Antibody Fv designs against a CP12 domain-containing protein

Target sequence: MESIEKHIEKDKEILQDPTTNPQMRRHIEGELHDLEEYVEHHKKEIEEGDHHDPSYLELFCDQNPSEPECLVYDD

Starting Fv, numbered sequentially along each chain: VH: EVQLVESGGGLVQPGGSLRLSCAASGFSISSYRMHWVRQAPGKGLEWVASIRPSKGKTYYADSVKGRFTISADTSKNTAYLQMNSLRAEDTAVYYCARDRRIGALDYWGQGTLVTVSS VL: DIQMTQSPSSLSASVGDRVTITCRASQSVSLRLAWYQQKPGKAPKLLIYSADNLESGVPSRFSGSRSGTDFTLTISSLQPEDFATYYCQQSYSLPLTFGQGTKVEIK

Modelled complex:
């Protein structure tokens, strides 16, 4: 997506579509939650103009910072 | 507007020293990881050093360890590269770049040329 | 150190052609792979982050993909402004390493 805000907007549109199947709906609800939580955790960066759409890896590591694939740099 | 401006490049003799500066505007360097990446004339890109200013963590390529020191002054929103014991093979354009902590360098300065020659 | 091997080293193509550039990592780098475009006399510009995510402001004709340790940058319809050198870069482990570059020339 062009930005995290566009991604959130798209997910909300999918959830408002009555033809969305139940498995897709559950997946999108989880993704939307992760995106909104990412926004809260990265509010300063977003206010400074970093609106990039987070990748699956970025969302995963935001939720799971101690996983081996998220510890590549000792941050 | 995010902007990075490198300065401090020039001509220096082997064994000499230079200090490069990377002045950042439009964002706080304390929210990001900052990198120096160099490019020898007609060659590819080579990572040199990184700093996480909020934690003071620094990392170096083996080719520069012990000779180069990366630092940051968050009050001036500026990163630095102190280069000592310079060699001919250090001749390159030196870029500073911002990393939003995923290792992708989303903003780069225009670079400053360092020439190490007798 | 993780070596990033790009192919081809250079190519010539016509406006409108589909162009594919490949980058192979010497070991797994997960999805921590970026693509850059560099025009002569300019700094590199980020195109793709995390293997297949398009950076904001980059034309949609650019795309990235991954199969194991092989990563691909595709330009679906080459434009005159796409004359540049392209680099891949892994960020899975330090040192950060770049491919040697692929020069794209427009016929």
């Amino acid at each position: 997506m062009e930005s995290i805000e566009k991604h959130i907007e798209k997910d909300k549109e999918i959830l408002q579509d009555p033809t969305t199947n139940p498995q897709m709906r559950r997946h999108i609800e989880g993704e939307l939650h992760d995106l909104e939580e990412y926004v809260e955790h990265h509010k300063k960066e977003i206010e400074e103009g970093d609106h990039h759409d987070p990748s699956y890896l970025e969302l995963f590591c935001d939720q799971n910072p101690s996983e081996p694939e998220c510890l590549v740099y000792d941050d | 507007e995010v902007q990075l401006v490198e300065s401090g490049g020039g001509l220096v003799q082997p064994g000499g020293s230079l200090r490069l500066s990377c002045a950042a505007s439009g964002f706080s360097i304390s929210s990001y990881r900052m990198h120096w990446v160099r490019q020898a004339p007609g060659k590819g890109l080579e990572w040199v050093a990184s700093i996480r200013p909020s934690k003071g963590k620094t990392y170096y390529a083996d080719s520069v360890k012990g000779r180069f020191t990366i630092s940051a002054d968050t009050s001036k929103n500026t990163a630095y590269l102190q280069m000592n014991s310079l060699r001919a093979e250090d001749t390159a354009v030196y870029y500073c770049a911002r990393d939003r902590r995923i290792g992708a360098l989303d903003y780069w300065g225009q670079g400053t040329l360092v020439t190490v020659s007798s | 150190d993780i070596q990033m091997t790009q192919s081809p080293s250079s190519l010539s193509a016509s406006v409108g052609d589909r162009v594919t550039i490949t980058c192979r990592a010497s070991q797994s780098v997960s999805l921590r792979l970026a693509w850059y475009q560099q025009k002569p006399g300019k700094a590199p510009k980020l195109l793709i982050y995390s293997a297949d995510n398009l950076e904001s402001g980059v034309p949609s004709r650019f795309s990235g993909s991954r199969s194991g340790t092989d990563f691909t940058l595709t330009i679906s319809s080459l434009q005159p402004e796409d004359f540049a050198t392209y680099y891949c870069q892994q960020s899975y482990s330090l040192p950060l390493t770049f491919g040697q570059g692929t020069k794209v020339e427009i016929k």

Every structure here was predicted, and every statement about binding was inferred from those predictions, with nothing measured.

1. Light-chain L94P was predicted to diminish binding. In the starting design, which served as the first template, this CDR-L3 leucine lay against target Y73. With proline there, the model could not place the Fv reliably. Proline has a shorter reach and restricts the backbone, so it may have disturbed the fit around Y73 in this setting. The template was kept.

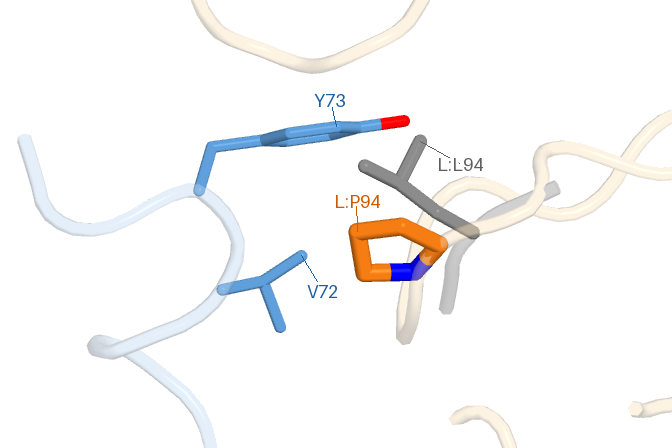
Light-chain L94P beside target V72 and Y73, with the old side chain gray, the new one orange and target residues blue. In every panel, a dashed line is a polar contact in that particular model; the text follows the consensus of the predictions, so the two can differ.

2. Heavy-chain R52Y and D99R, together with light-chain Y92L, were predicted to boost binding. In CDR-H3, heavy-chain D99 had made no lasting contact, whereas R99 rested against target Y73. In CDR-H2, heavy-chain position 52 exchanged a salt bridge to target D75 for tyrosine packing against D74. Heavy-chain R33 and K57 also gained contacts with D74, including a salt bridge from R33. The light chain gave up some hold: L92 lost the tyrosine's contact with target V72, and S91 and L96 lost theirs with Y73. Replacing an acid with a base near the target's acidic tail plausibly helped, but no mutation was tested alone. All three were carried forward as the new template.

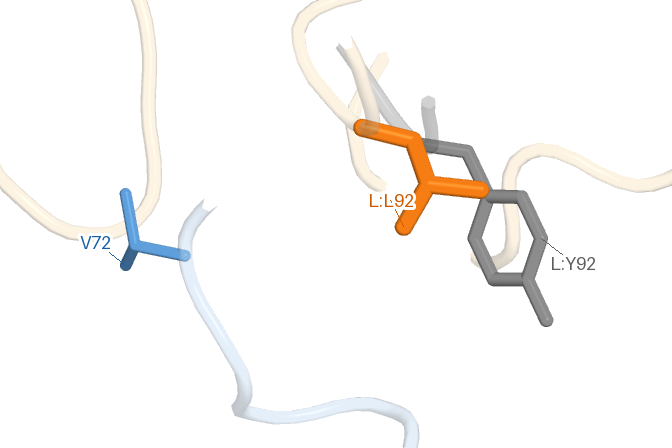
Light-chain Y92L and target V72.

3. Heavy-chain S28D was predicted to be harmless, with no real gain. The CDR-H1 serine had only grazed target E48. Aspartate formed a salt bridge with target K44 but also brought its negative charge close to E48, and the attraction and repulsion may have cancelled. The template retained serine.

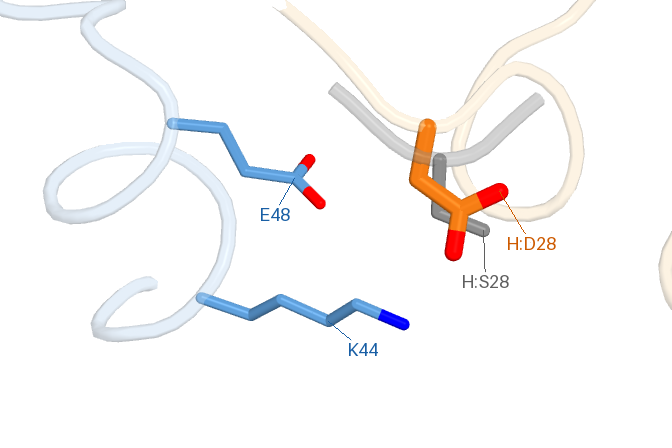
Heavy-chain S28D with target K44 and E48.

4. Heavy-chain R33S, R100L and R101I gave a design that was far less likely to bind, by the model. All three arginines had formed salt bridges: R33 of CDR-H1 with target D74, and R100 and R101 of CDR-H3 with D50 and D75, respectively. R100 had also hydrogen-bonded to target H52, and R101 to the backbone of C70. No dependable binding position emerged without them. Stripping so much positive charge from a surface facing acids was the likely cause, although each mutation's share was unknown. The set was discarded.

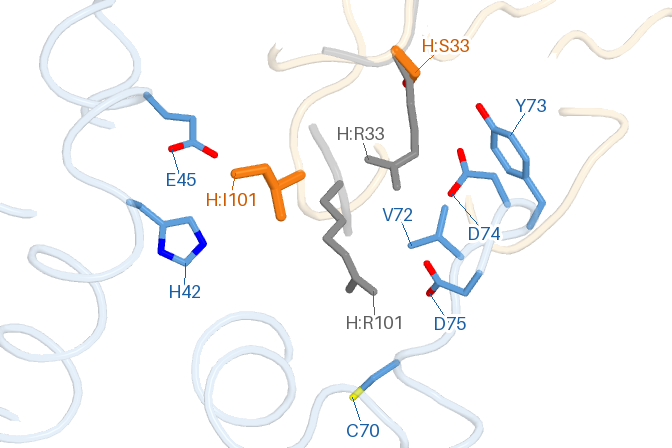
Heavy-chain R101I and R33S overlaid on the template's pose, near target C70, V72, D74 and D75.

5. With heavy-chain S30T, predicted binding was essentially unchanged. This CDR-H1 serine had no persistent partner, and threonine merely brushed target K44. An extra methyl group at the rim of the interface apparently mattered little, and the mutation was not adopted.

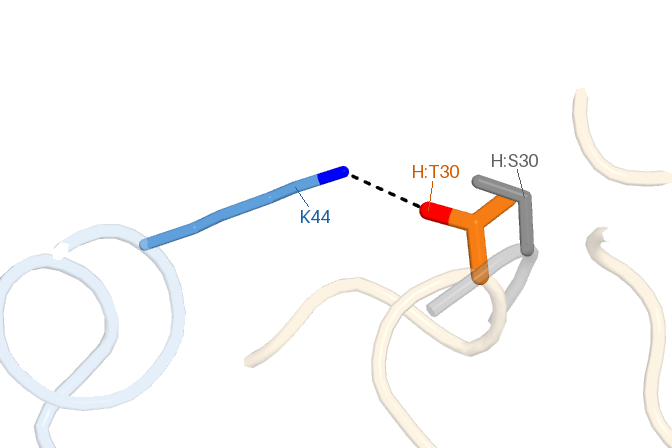
Heavy-chain S30T and target K44.

6. Heavy-chain R100Y was predicted to diminish binding sharply. The arginine had paired with target D50 while both hydrogen-bonding to and lying against H52. Tyrosine can pack and donate a hydrogen bond, but it cannot form a salt bridge, and the model no longer settled on a complex. Together with the leucine in design 4, this suggested that the position needed arginine's charge and reach. R100 stayed in the template.

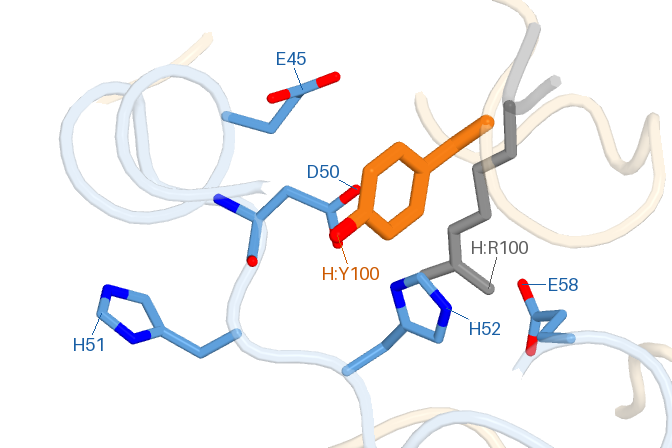
Heavy-chain R100Y overlaid on the template's pose, near target D50, H52 and E58.

7. The design carrying light-chain S50G was expected to be a much weaker binder. The CDR-L2 serine had hydrogen-bonded to target S55, and the glycine variant had no trustworthy placement. Glycine removes the hydroxyl and makes the backbone more flexible, so either the lost bond or a looser loop could have been responsible. Serine was retained.

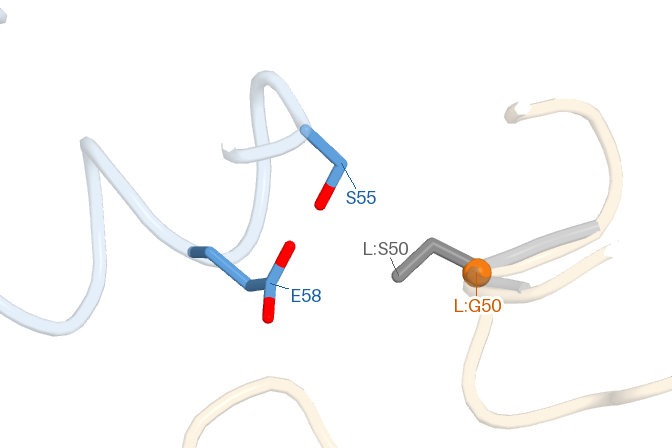
Light-chain S50G overlaid on the template's pose, with target S55 and E58.

8. Combining heavy-chain S31D with light-chain S30I and E55Q was predicted to be very harmful. Heavy-chain S31 in CDR-H1 had hydrogen-bonded to target K44. The light-chain residues were more peripheral, with S30 of CDR-L1 skimming target L57 and E69, and E55 of CDR-L2 skimming H52. The variant's position on the target was uncertain. Although aspartate could in principle pair with K44, it may have been repelled by the neighboring E45 and E48. The light-chain mutations could not be ruled out as causes, and none of the three was kept.

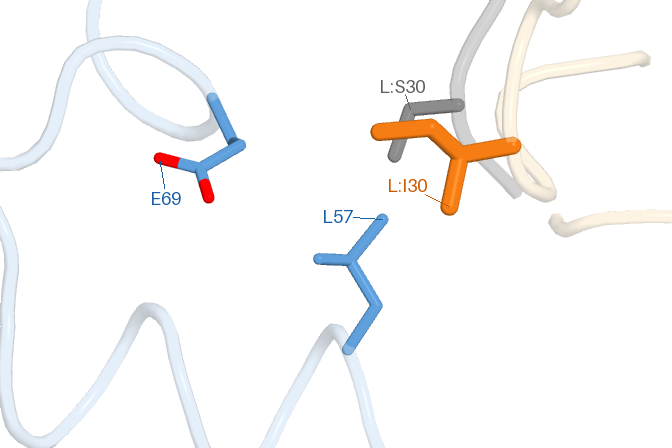
Light-chain S30I with target L57 and E69.

9. Light-chain L94P, now made on the template from design 2, was predicted to be helpful. Proline lay against target Y73, as leucine had, and the contact changes appeared elsewhere. Heavy-chain Y32 gained packing and a hydrogen bond with target D50, and R99 gained a salt bridge with D74. Meanwhile, heavy-chain S31 and R100 lost their hydrogen bonds to target K44 and H52, and Y52 eased away from D74. The contrast with design 1 suggested that proline's effect depended on the intervening mutations, perhaps including nearby light-chain Y92L, though the contacts did not show how. This design became the template.

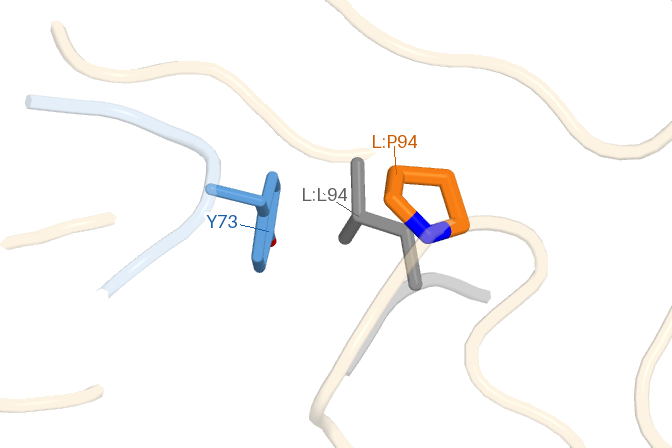
Light-chain L94P and target Y73.

10. Binding was predicted to diminish greatly with heavy-chain Y52H and R101M plus light-chain R32K. Heavy-chain Y52 had only a glancing contact with target D74. Heavy-chain R101, however, had formed a salt bridge with target D75, hydrogen-bonded to the C70 backbone and rested against V72. Light-chain R32 in CDR-L1 had hydrogen-bonded to the backbone of target E69 and L71. The model found no convincing arrangement for the variant. Methionine lacks arginine's charge and hydrogen-bond donors, while lysine keeps the charge but is less able to bridge separate backbone carbonyls. Either loss could have contributed, and the template stood.

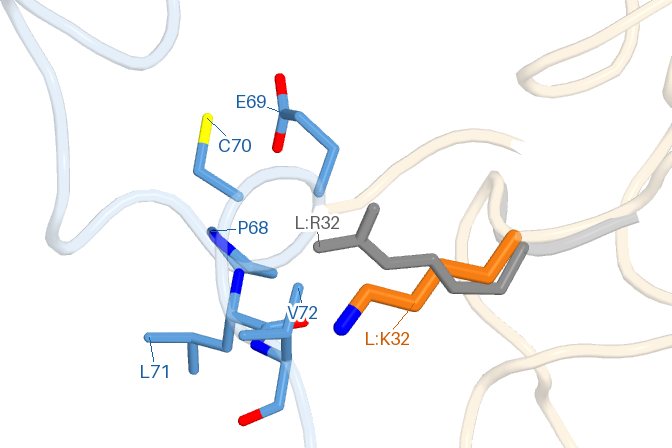
Light-chain R32K overlaid on the template's pose, beside target P68 through V72.

11. Heavy-chain R33D with light-chain S30W and S50L was expected to make a far weaker binder. Heavy-chain R33 had formed salt bridges with target D74 and D75, so aspartate would put a like charge beside them. Light-chain S30 had lightly touched target P68 and E69, and S50 had done the same with L57, so bulky replacements might have crowded those spots. The complex could not be modelled with confidence. Charge reversal was an obvious suspect but was not isolated, and all three mutations were dropped.

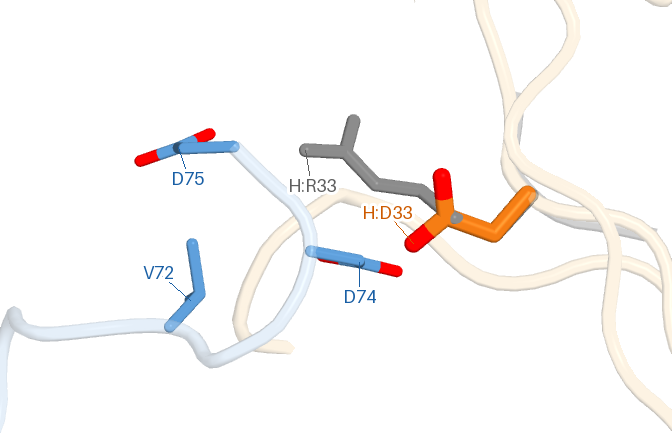
Heavy-chain R33D overlaid on the template's pose, with target V72, D74 and D75.

12. By the model, the design with heavy-chain S31Y and H35I and light-chain N53R was much less likely to bind. In this template, heavy-chain S31 had hydrogen-bonded to target E48. Heavy-chain H35 had only marginal contact with target Y73, as had light-chain N53 with L57. No reliable pose remained. As in design 8, a small hydroxyl residue at heavy-chain position 31 had been replaced, but the accompanying mutations again prevented a firm conclusion. The template was unchanged.

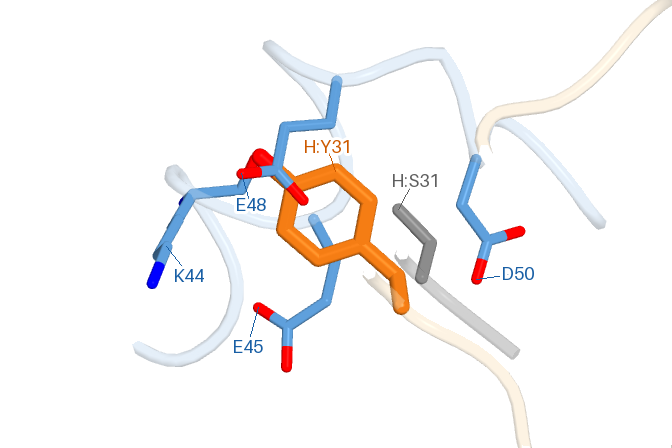
Heavy-chain S31Y overlaid on the template's pose, near target K44, E45, E48 and D50.

13. Heavy-chain Y32E was predicted to be severely harmful. The CDR-H1 tyrosine had rested against target D50 and hydrogen-bonded to it, whereas the glutamate variant could not be placed with any certainty. Glutamate removed both the aromatic surface and the hydrogen-bond donor, and it probably repelled D50. It was not carried forward.

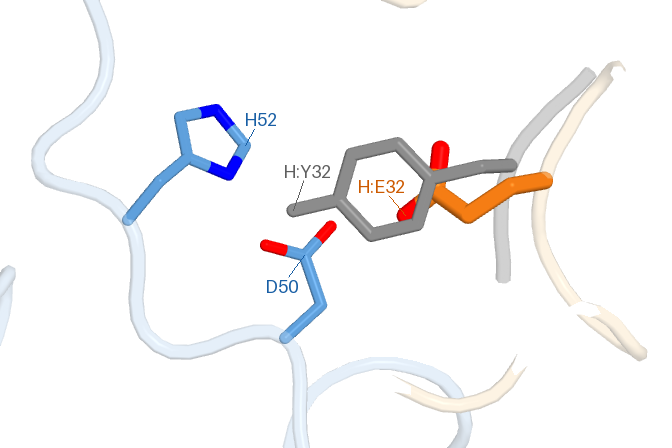
Heavy-chain Y32E overlaid on the template's pose, with target D50 and H52.

14. Heavy-chain S30N, Y52K and I102Y together were predicted to diminish binding substantially. S30 and Y52 had made only faint contacts, with target E48 and D74 respectively. I102 in CDR-H3 had nestled among target L57, E58, C61 and C70, and the larger tyrosine may not have fitted that partly hydrophobic site. The variant's binding mode was unresolved, even though lysine added positive charge near the acidic tail. The individual effects could not be separated, and the set was rejected.

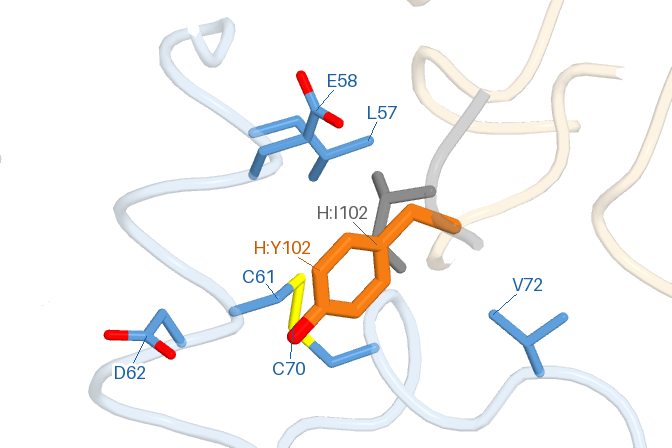
Heavy-chain I102Y among target L57, E58, C61 and C70.

15. Heavy-chain Y32W was predicted to boost binding greatly. Where tyrosine had engaged target D50, tryptophan spread across E45, E48 and D50 and hydrogen-bonded to E48. Heavy-chain F27 also came against target E48, S31 regained its hydrogen bond to K44, and K55 reached D75. In exchange, heavy-chain R100 lost a salt bridge with target E58, while R101 and I102 lost packing with D75 and L57. The order of tryptophan over tyrosine over glutamate suggested that this acidic patch suited a broad, uncharged ring bearing a hydrogen-bond donor. This design became the template.

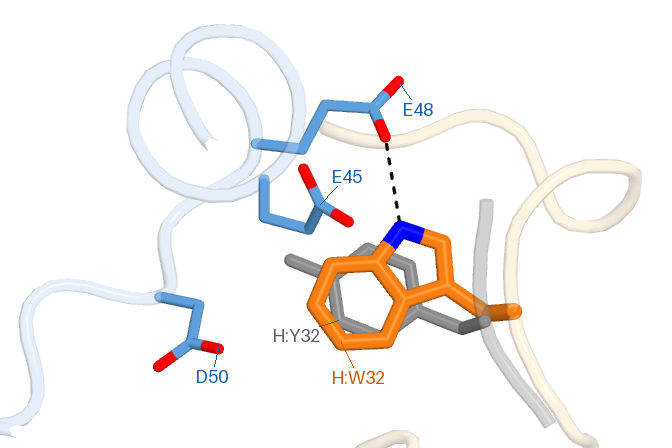
Heavy-chain Y32W with target E45, E48 and D50, the old binder overlaid on the new pose.

16. Heavy-chain R98E left the Fv far less likely to bind, according to the model. This arginine at the base of CDR-H3 had hydrogen-bonded to the backbone of target E48, and with glutamate the docking became unreliable. Glutamate cannot donate that bond, and its charge was probably unwelcome near target E48 and D50. Arginine was kept.

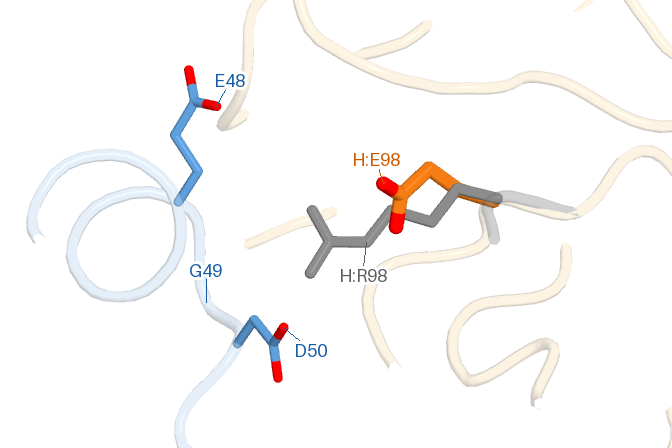
Heavy-chain R98E overlaid on the template's pose, with target E48, G49 and D50.

Design 15 was the best overall, with a confidently modelled interface, and was expected to be a far stronger binder than the start. It carried heavy-chain Y32W, R52Y and D99R and light-chain Y92L and L94P.

Final sequence: VH: EVQLVESGGGLVQPGGSLRLSCAASGFSISSWRMHWVRQAPGKGLEWVASIYPSKGKTYYADSVKGRFTISADTSKNTAYLQMNSLRAEDTAVYYCARRRRIGALDYWGQGTLVTVSS VL: DIQMTQSPSSLSASVGDRVTITCRASQSVSLRLAWYQQKPGKAPKLLIYSADNLESGVPSRFSGSRSGTDFTLTISSLQPEDFATYYCQQSLSPPLTFGQGTKVEIK

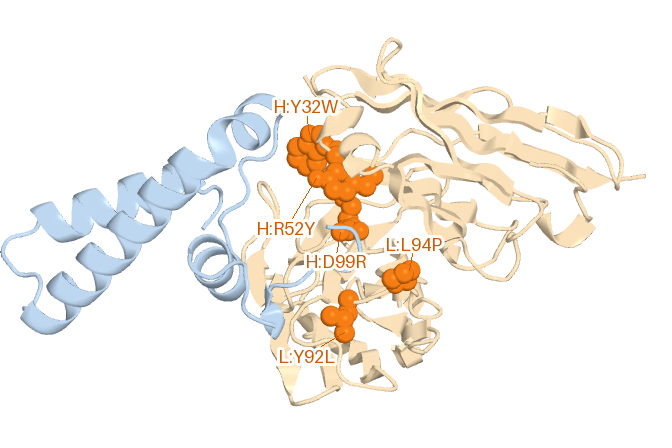
The whole final complex, with the target pale blue, the Fv pale orange and side chains that differ from the start as orange spheres.

The predictions favored a binder that met this acidic target with well-placed arginines. Heavy-chain R33, R99 and R101 paired with the D74 and D75 tail, R100 engaged target D50 and H52, and R98 held the E48 backbone. Light-chain R32 bound the backbone of target E69 and L71. Single mutations supported heavy-chain R98 and R100 directly, while the evidence for the other arginines came from combinations.

The model also favored a large aromatic donor at heavy-chain position 32, with tryptophan the best tried, and a small hydroxyl at light-chain position 50 facing target S55. More tentatively, it favored serine at heavy-chain position 31 and a compact hydrophobic residue at 102, against target E58 and C61. Proline at light-chain position 94 suited target Y73 only once the design 2 mutations were present. Heavy-chain positions 28 and 30 tolerated modest single changes without benefit. The predictions argued against placing acids opposite target E48, D50 or the tail without a compensating partner, removing the salt-bridging arginines, and enlarging side chains that already fitted closely.